Scientist: The target is L-rhamnose mutarotase from Chloroflexota: MNMPDKKIIILHVDLAEDKSKIQEYIDYHADVWPEVIEDLRKRPVGRMRIYNSNNRLVMLLEVEKDFNIEDGIHIEPPQPKVAEWSTAMTPLLKKLENGKIDEWAPMNIVFDTKDYYQ

The starting binder is this nanobody: QVQLQESGGGLVQAGGSLRLSCTTSGLTLDNVILSWFRQAPGEEREFVGAIYGSSGRTDYADSVKGRFTISRDNAKNTFYLQMNSLKTEDTAVYYCAALERVSKIFGLYEAYWGQGTQVTVSS

Predicted complex (target, then binder):
């Protein structure tokens, strides 16, 4: 019998190492556009929380147990305001040595005290 | 390299019409949203309208619906903003942009901008 039907996945991404860009990202997320919030409600995900330290972002994302992040979570085509929002976010992300921007990537658990406790 | 160049701006009387053009190079049209924005002095940049490269579907800001029309000519790598029934509040620098998808999981876009063209609507 399968009782739980949701899980939390952890993702990370780096912002540019520019203090003004880091602050700009934070400021945007302090007052997210209504169209972006509406779009998020339609995605196949639950609660989304983003944490910041220096230029590092970590996301806690609630999903269904059988969810596969590699299928993507965005809606195509986006509303124009959602596309506009994303064009404001993209320059704030770290540029990698290969010329591409950094992308949200899942993290693996490496330690859980549950595995040691009765 | 991606380049966008606006043309067609100028001075027009209220009630008149003007057609802006945006010529593009270095773009692949899959997953590209071709957009127009405008900015009046002291104001934030405002979305005007967009045409989706894949479907040809259009969307417009409420302030211009029914008056402005976006179209494209893929053979010329050009898209247009037809502005009719112009009002003095339409006075702004108009920018074309191409929004290209650069993220698989979260659907992020990168914007490529033209230099802008001035539109002045006099009463």
């Amino acid at each position: 019998m399968n009782m739980p039907d949701k899980k939390i996945i952890i993702l990370h991404v780096d912002l540019a190492e520019d203090k003004s860009k880091i602050q700009e990202y934070i400021d945007y997320h302090a007052d997210v556009w209504p169209e972006v919030i509406e779009d998020l409600r339609k995605r196949p995900v639950g609660r989304m929380r983003i944490y910041n330290s220096n230029n590092r972002l970590v996301m806690l994302l609630e999903v269904e147990k059988d969810f596969n992040i590699e299928d993507g979570i965005h809606i195509e085509p986006p509303q124009p305001k959602v596309a506009e929002w994303s064009t404001a976010m993209t320059p704030l992300l770290k540029k990698l040595e290969n010329g591409k921007i950094d992308e949200w990537a899942p993290m693996n658990i490496v330690f859980d005290t549950k595995d040691y406790y009765q | 390299q991606v380049q966008l160049q606006e043309s067609g701006g100028g001075l027009v009387q209220a009630g008149g019409s003007l057609r802006l053009s945006c010529t593009t190079s270095g773009l692949t049209l899959d997953n590209v949203i071709l957009s127009w924005f405008r900015q009046a002095p002291g104001e934030e940049r405002e979305f005007v309208g967009a045409i989706y490269g894949s479907s040809g579907r259009t969307d417009y800001a409420d302030s211009v619906k029914g008056r402005f029309t976006i179209s494209r000519d893929n053979a010329k790598n050009t898209f247009y903003l037809q502005m009719n029934s112009l009002k003095t509040e339409d006075t702004a620098v108009y920018y074309c942009a191409a929004l290209e998808r650069v993220s698989k999981i979260f659907g992020l876009y990168e914007a490529y901008w033209g230099q802008g063209t001035q539109v002045t609507v006099s009463s």

All the structures and binding outcomes we discuss are computed predictions rather than measurements.

What happens with serine in place of the binder's Tyr52 and asparagine in place of Arg57, both in CDR2, plus leucine in place of Arg101 in CDR3?

Colleague: Predicted affinity increases, and this mutant becomes the template. Tyr52 lay against target Pro77 and hydrogen-bonded to the Pro78 backbone, while Arg57 only grazed Pro77. Now binder Ser52 and Ser54 hydrogen-bond to target Glu76, and Asn57 to its backbone. Leu101 rests on target His74, giving up arginine's hydrogen bond there and its salt bridge to Glu76. The new bonds may outweigh the losses, but no single substitution can be credited.

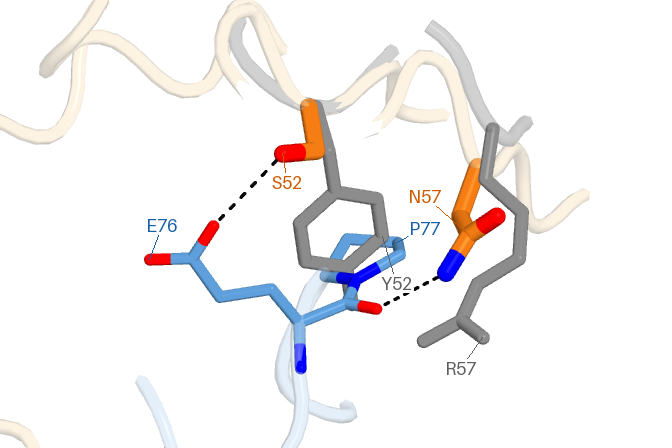
Serine in place of Tyr52 and asparagine in place of Arg57 near target Glu76 and Pro77, with old side chains gray, new ones orange and target residues blue. The close-ups each come from a single predicted structure, whose polar contacts are dashed; a bond that most other predictions lack is treated as absent in the text.

Scientist: What about methionine in place of Phe106, tyrosine in place of Glu110 and proline in place of Ala111, all in CDR3?

Colleague: This is expected to be a weaker binder, so the template stays. Met106 loses phenylalanine's contact with target Ile73, although Tyr110 settles against target Thr90 and Ile101, and Pro111 against Thr87. In CDR2, Ser54 and Asn57 lose their hydrogen bonds to target Glu76, which may cost more than the added packing returns.

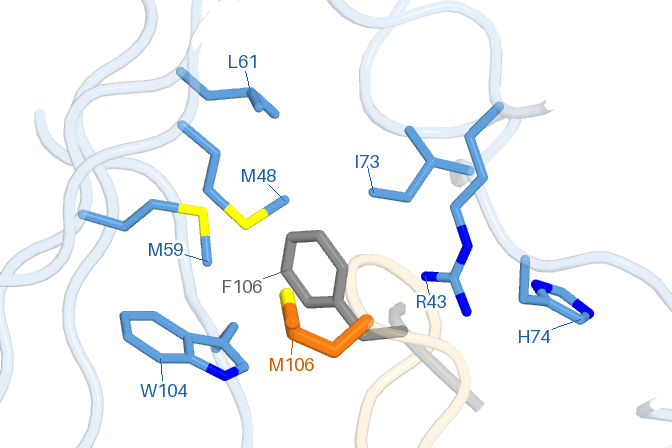
Methionine in place of Phe106, with target Arg43, Met48, Met59, Ile73 and Trp104.

Scientist: And tyrosine in place of Leu108 in CDR3?

Colleague: Predicted affinity is about the same, and the template keeps leucine. Either side chain lies against target Ser86, Met89 and Leu93, and tyrosine's hydroxyl gains no hydrogen bond to the target.

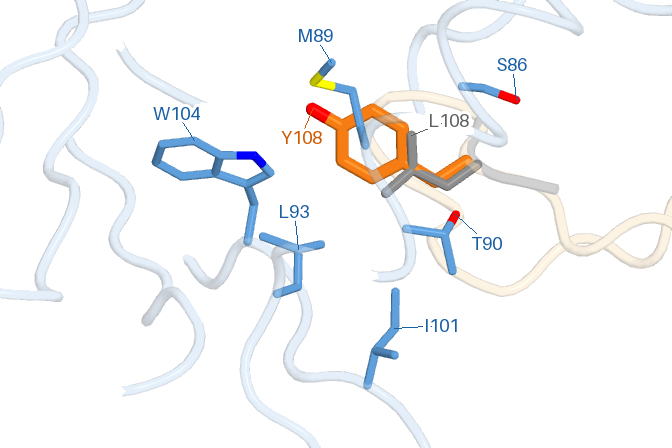
Tyrosine in place of Leu108, with target Ser86, Met89 and Leu93.

Scientist: What does methionine in place of Phe106 do alone?

Colleague: It leaves predicted affinity essentially unchanged and is not adopted. Both residues nestle among target Met48, Met59, Ile73 and Trp104, with a backbone hydrogen bond to Arg43. This hydrophobic pocket seems to accept a flexible thioether as readily as an aromatic ring.

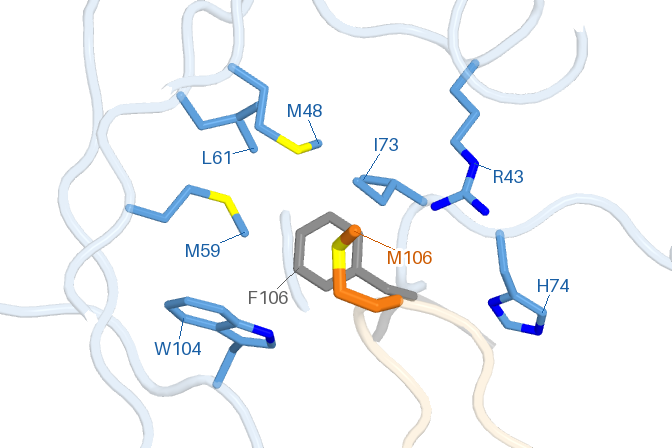
Methionine in place of Phe106 among target Met48, Met59, Ile73 and Trp104.

Scientist: Suppose CDR3 has leucine in place of Ile105, arginine in place of Gly107 and histidine in place of Tyr109.

Colleague: Predicted affinity decreases sharply, and the mutant is set aside. No reliable bound arrangement emerges, so only the old contacts offer clues. Ile105 touches target Ile69 and Trp104 and pairs backbones with Ile73. Tyr109 hydrogen-bonds to target Glu76 and covers Pro78. The shorter histidine might not reach Glu76, or arginine might crowd the space beside glycine.

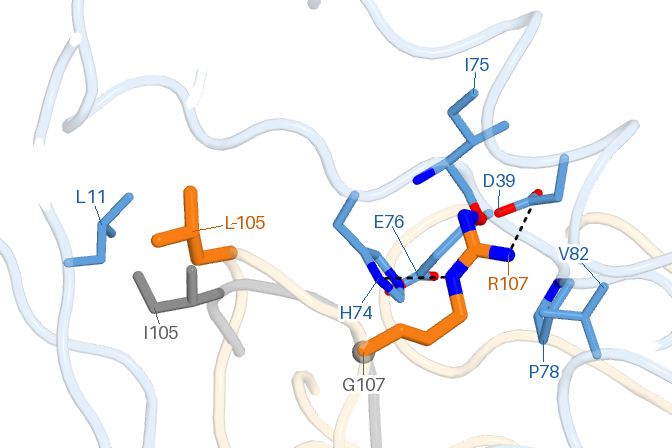
Leucine in place of Ile105 and arginine in place of Gly107, with target Leu11, His74, Glu76 and Pro78.

Scientist: How about tryptophan in place of Ser52 and serine in place of Asn57?

Colleague: A much weaker binder is expected, so neither is kept. Both template residues hydrogen-bond to target Glu76. A bulky indole may not fit where serine sits, but the mutant's placement is too uncertain to tell.

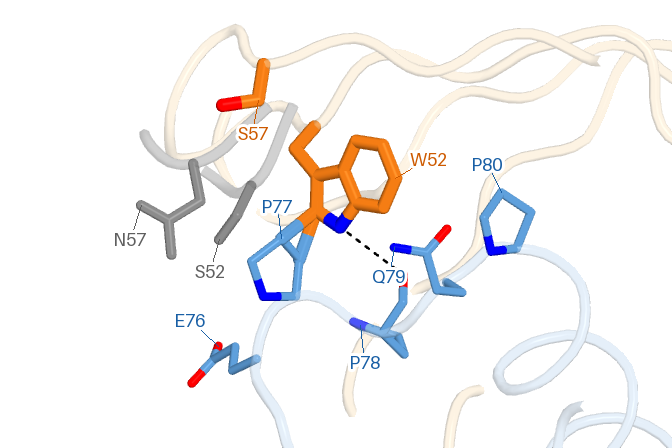
Tryptophan in place of Ser52 and serine in place of Asn57, beside target Glu76 through Pro80.

Scientist: What of tyrosine in place of Asn57, with valine in place of Lys104 in CDR3?

Colleague: Predicted affinity decreases, and the template stands. Tyr57 trades the bond to target Glu76's backbone for packing against Pro77, and binder Ser52 also lets go of Glu76. Val104 keeps a backbone hydrogen bond to target His74 but loses the one to Glu103, along with the Asp71 contact. Lysine's positive charge plausibly suits those acidic neighbours better, though either substitution could be responsible.

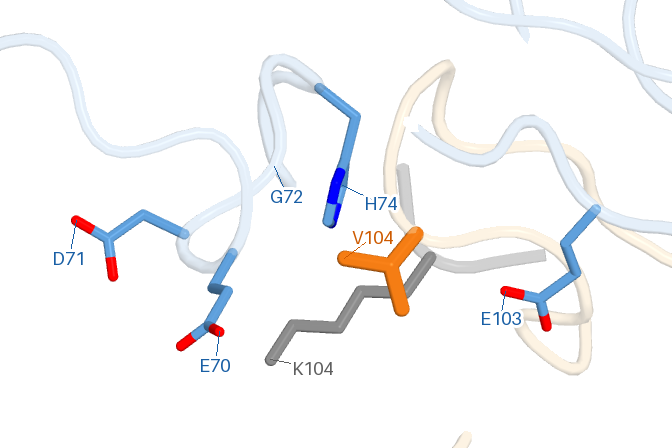
Valine in place of Lys104, with target Glu70, Asp71, His74 and Glu103.

Scientist: And leucine in place of Ile33 in CDR1, with glycine in place of Asp59 in CDR2?

Colleague: There is a large decrease in predicted affinity, so both are dropped. Ile33 lies along target Glu76, Pro77 and Pro78, whereas leucine merely brushes Pro78 and Ala83. Binder position 59 makes little contact either way, and Asn57 loses its bond to the target. Isoleucine's branching may fit this loop better, although glycine could also loosen CDR2.

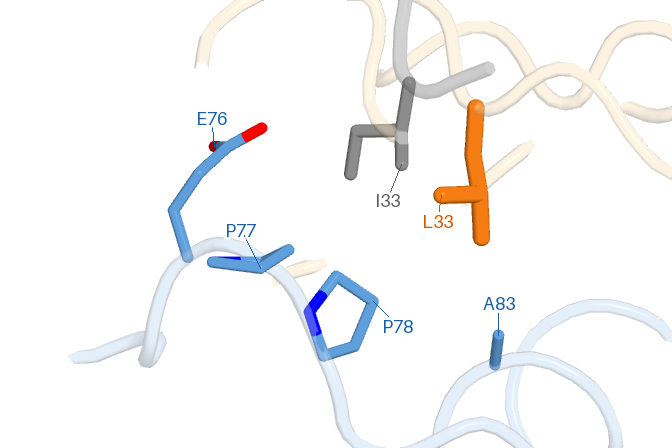
Leucine in place of Ile33, with target Glu76, Pro77, Pro78 and Ala83.

Scientist: What if threonine in place of Ser55 in CDR2 joins methionine in place of Phe106 and tyrosine in place of Leu108?

Colleague: This mutant is expected to be a stronger binder and becomes the template. The contacts don't explain why. Thr55, like serine, hardly reaches target Glu76, the other two keep their predecessors' partners, and binder Tyr109 loses a backbone bond to target Ser86. Met106 and Tyr108 are each neutral alone, so the gain could come from Thr55 or from the combination.

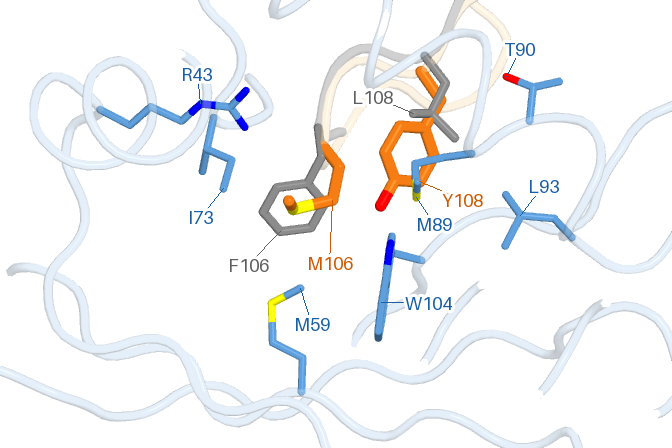
Methionine in place of Phe106 and tyrosine in place of Leu108, with target Met59, Ile73, Met89, Leu93 and Trp104.

Scientist: Consider glutamine in place of Gly107, histidine in place of Tyr108 and leucine in place of Tyr109.

Colleague: Predicted affinity decreases greatly, and none carries forward. Gln107 gains contact with target His74 and Pro78, while His108 keeps Met89 and Leu93 but loses Ser86. Leu109 lies against target Ala83 and Ser86, giving up tyrosine's packing on Pro78 and its bond to Glu76. Leucine has no hydroxyl for that bond, which may contribute, as may binder Met106 losing its bond to target Arg43.

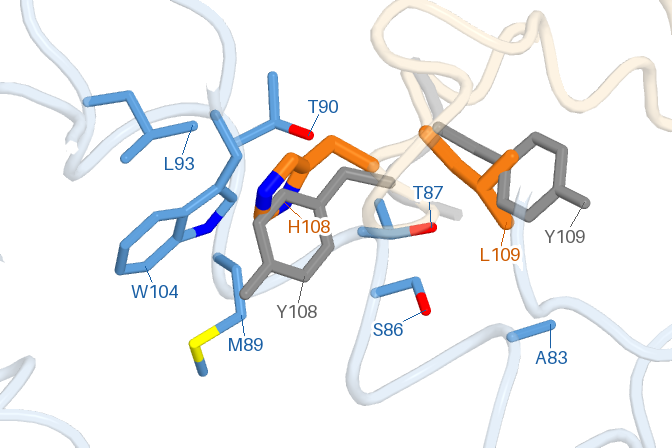
Leucine in place of Tyr109 and histidine in place of Tyr108, with target Ala83, Ser86, Met89 and Leu93.

Scientist: What about tyrosine in place of Asn57, with phenylalanine in place of both Ser103 and Tyr109 in CDR3?

Colleague: That is expected to be a far weaker binder, leaving the template as it is. Its position on the target is unresolved. The substitutions remove the Asn57 amide and Tyr109 hydroxyl, both apparent partners of target Glu76, and add bulk where Ser103 skims target Glu103. Any of these might matter.

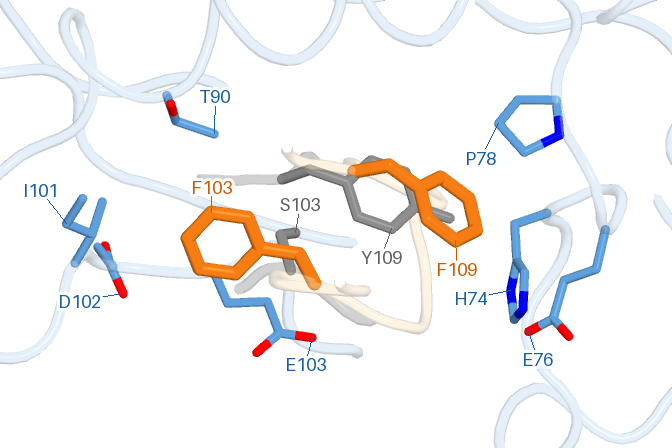
Phenylalanine in place of Tyr109 and of Ser103, with target Glu76, Pro78, Ile101 and Glu103.

Scientist: And threonine in place of Leu99, tyrosine in place of Val102 and histidine in place of Ala111, all in CDR3?

Colleague: Predicted affinity decreases steeply, so these are discarded. There is no dependable model of this complex. In the template, Val102 sits against target Thr90 and Ile101, while Leu99 and Ala111 lightly touch the helix around target Thr87. Larger rings might disturb that fit.

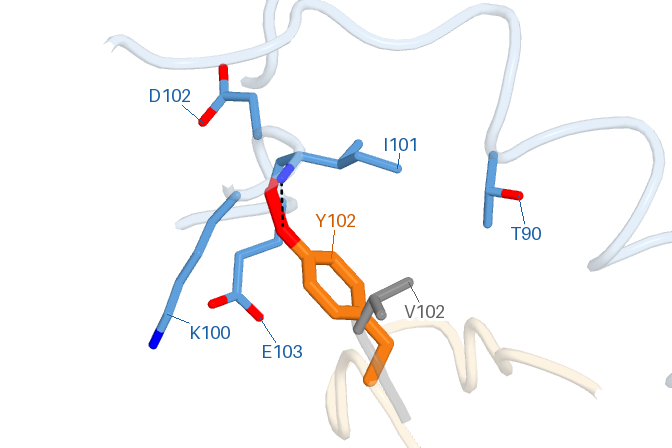
Tyrosine in place of Val102, with target Thr90, Lys100 and Ile101.

Scientist: How does tyrosine in place of Val102 fare with methionine in place of Ile33?

Colleague: A much weaker binder is expected, and the template holds. Tyr102 keeps valine's contacts, adds target Leu93 and hydrogen-bonds to Thr90. But Met33 loses isoleucine's contact with target Glu76, and binder Asn57 and Tyr109 lose their bonds to it. The local gain seems to come at the expense of the hold on Glu76.

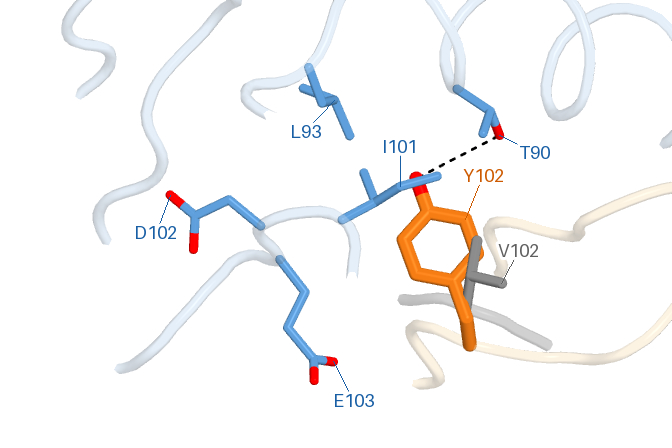
Tyrosine in place of Val102, with target Thr90, Leu93 and Ile101.

Scientist: What does proline in place of Ala111 do alone?

Colleague: Predicted affinity increases, and proline enters the template. Alanine scarcely reached target Thr87, whereas proline's ring rests against it. Its restricted backbone may also steady CDR3. This benefit was hidden in the earlier mutant that combined it with Met106 and Tyr110.

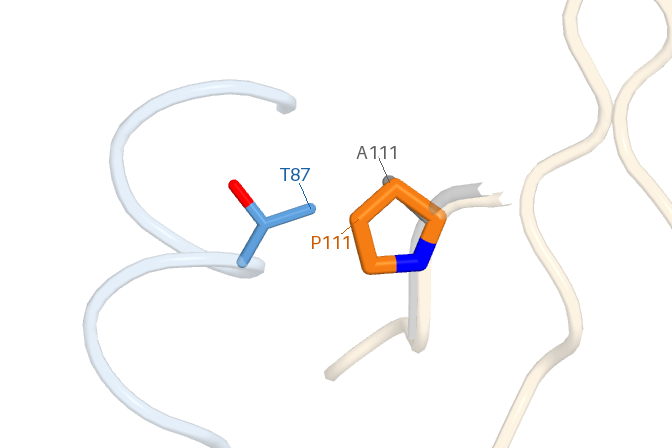
Proline in place of Ala111, beside target Thr87.

Scientist: And serine in place of Val32 in CDR1, with tyrosine in place of Glu110?

Colleague: The mutant is expected to be a stronger binder, and both substitutions are kept. The contacts offer no explanation: binder position 32 has no stable target partner before or after, and position 110 only grazes target Thr90 either way.

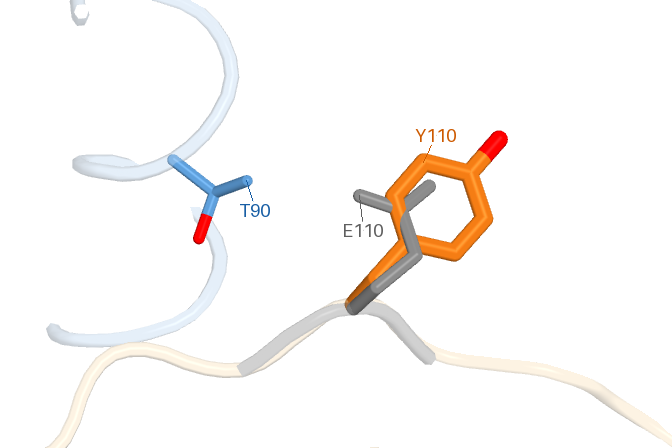
Tyrosine in place of Glu110, beside target Thr90.

Scientist: Which design is best overall?

Colleague: That one, with predicted affinity far above the start and a confidently modelled interface. It carries Ser32, Ser52, Thr55, Asn57, Leu101, Met106, Tyr108, Tyr110 and Pro111: QVQLQESGGGLVQAGGSLRLSCTTSGLTLDNSILSWFRQAPGEEREFVGAISGSTGNTDYADSVKGRFTISRDNAKNTFYLQMNSLKTEDTAVYYCAALELVSKIMGYYYPYWGQGTQVTVSS

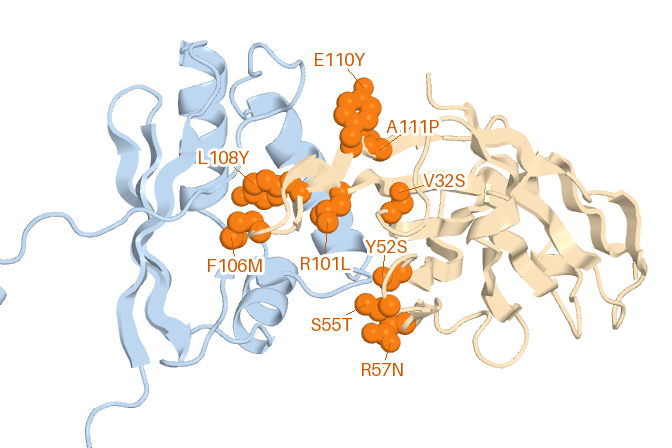
The whole final complex, with the target pale blue, the binder pale orange and side chains that differ from the start as orange spheres.

Scientist: So what does this target want from a binder?

Colleague: The predictions favor hydrogen-bond donors around target Glu76: small ones at binder positions 52 and 54, and tyrosine at 109. Alongside them, binder Ile33 covers the target's Glu76 to Pro78 stretch, and Leu101 meets His74.

They also favor hydrophobic side chains in CDR3: Ile105 against target Ile69 and Trp104, methionine or phenylalanine at 106 in the pocket by target Met48 and Met59, and tyrosine or leucine at 108 against target Met89 and Leu93. The binder's compact Val102, its Lys104 beside acidic target residues and its Pro111 against target Thr87 complete the fit, supported by backbone hydrogen bonds.

They disfavor combinations that replace binder Ile33 or Tyr109, enlarge Gly107, or put large rings in place of Ser52, Asn57 or Val102, though none of these substitutions is isolated. Above all, they argue against gaining extra packing at the cost of hydrogen bonds to target Glu76.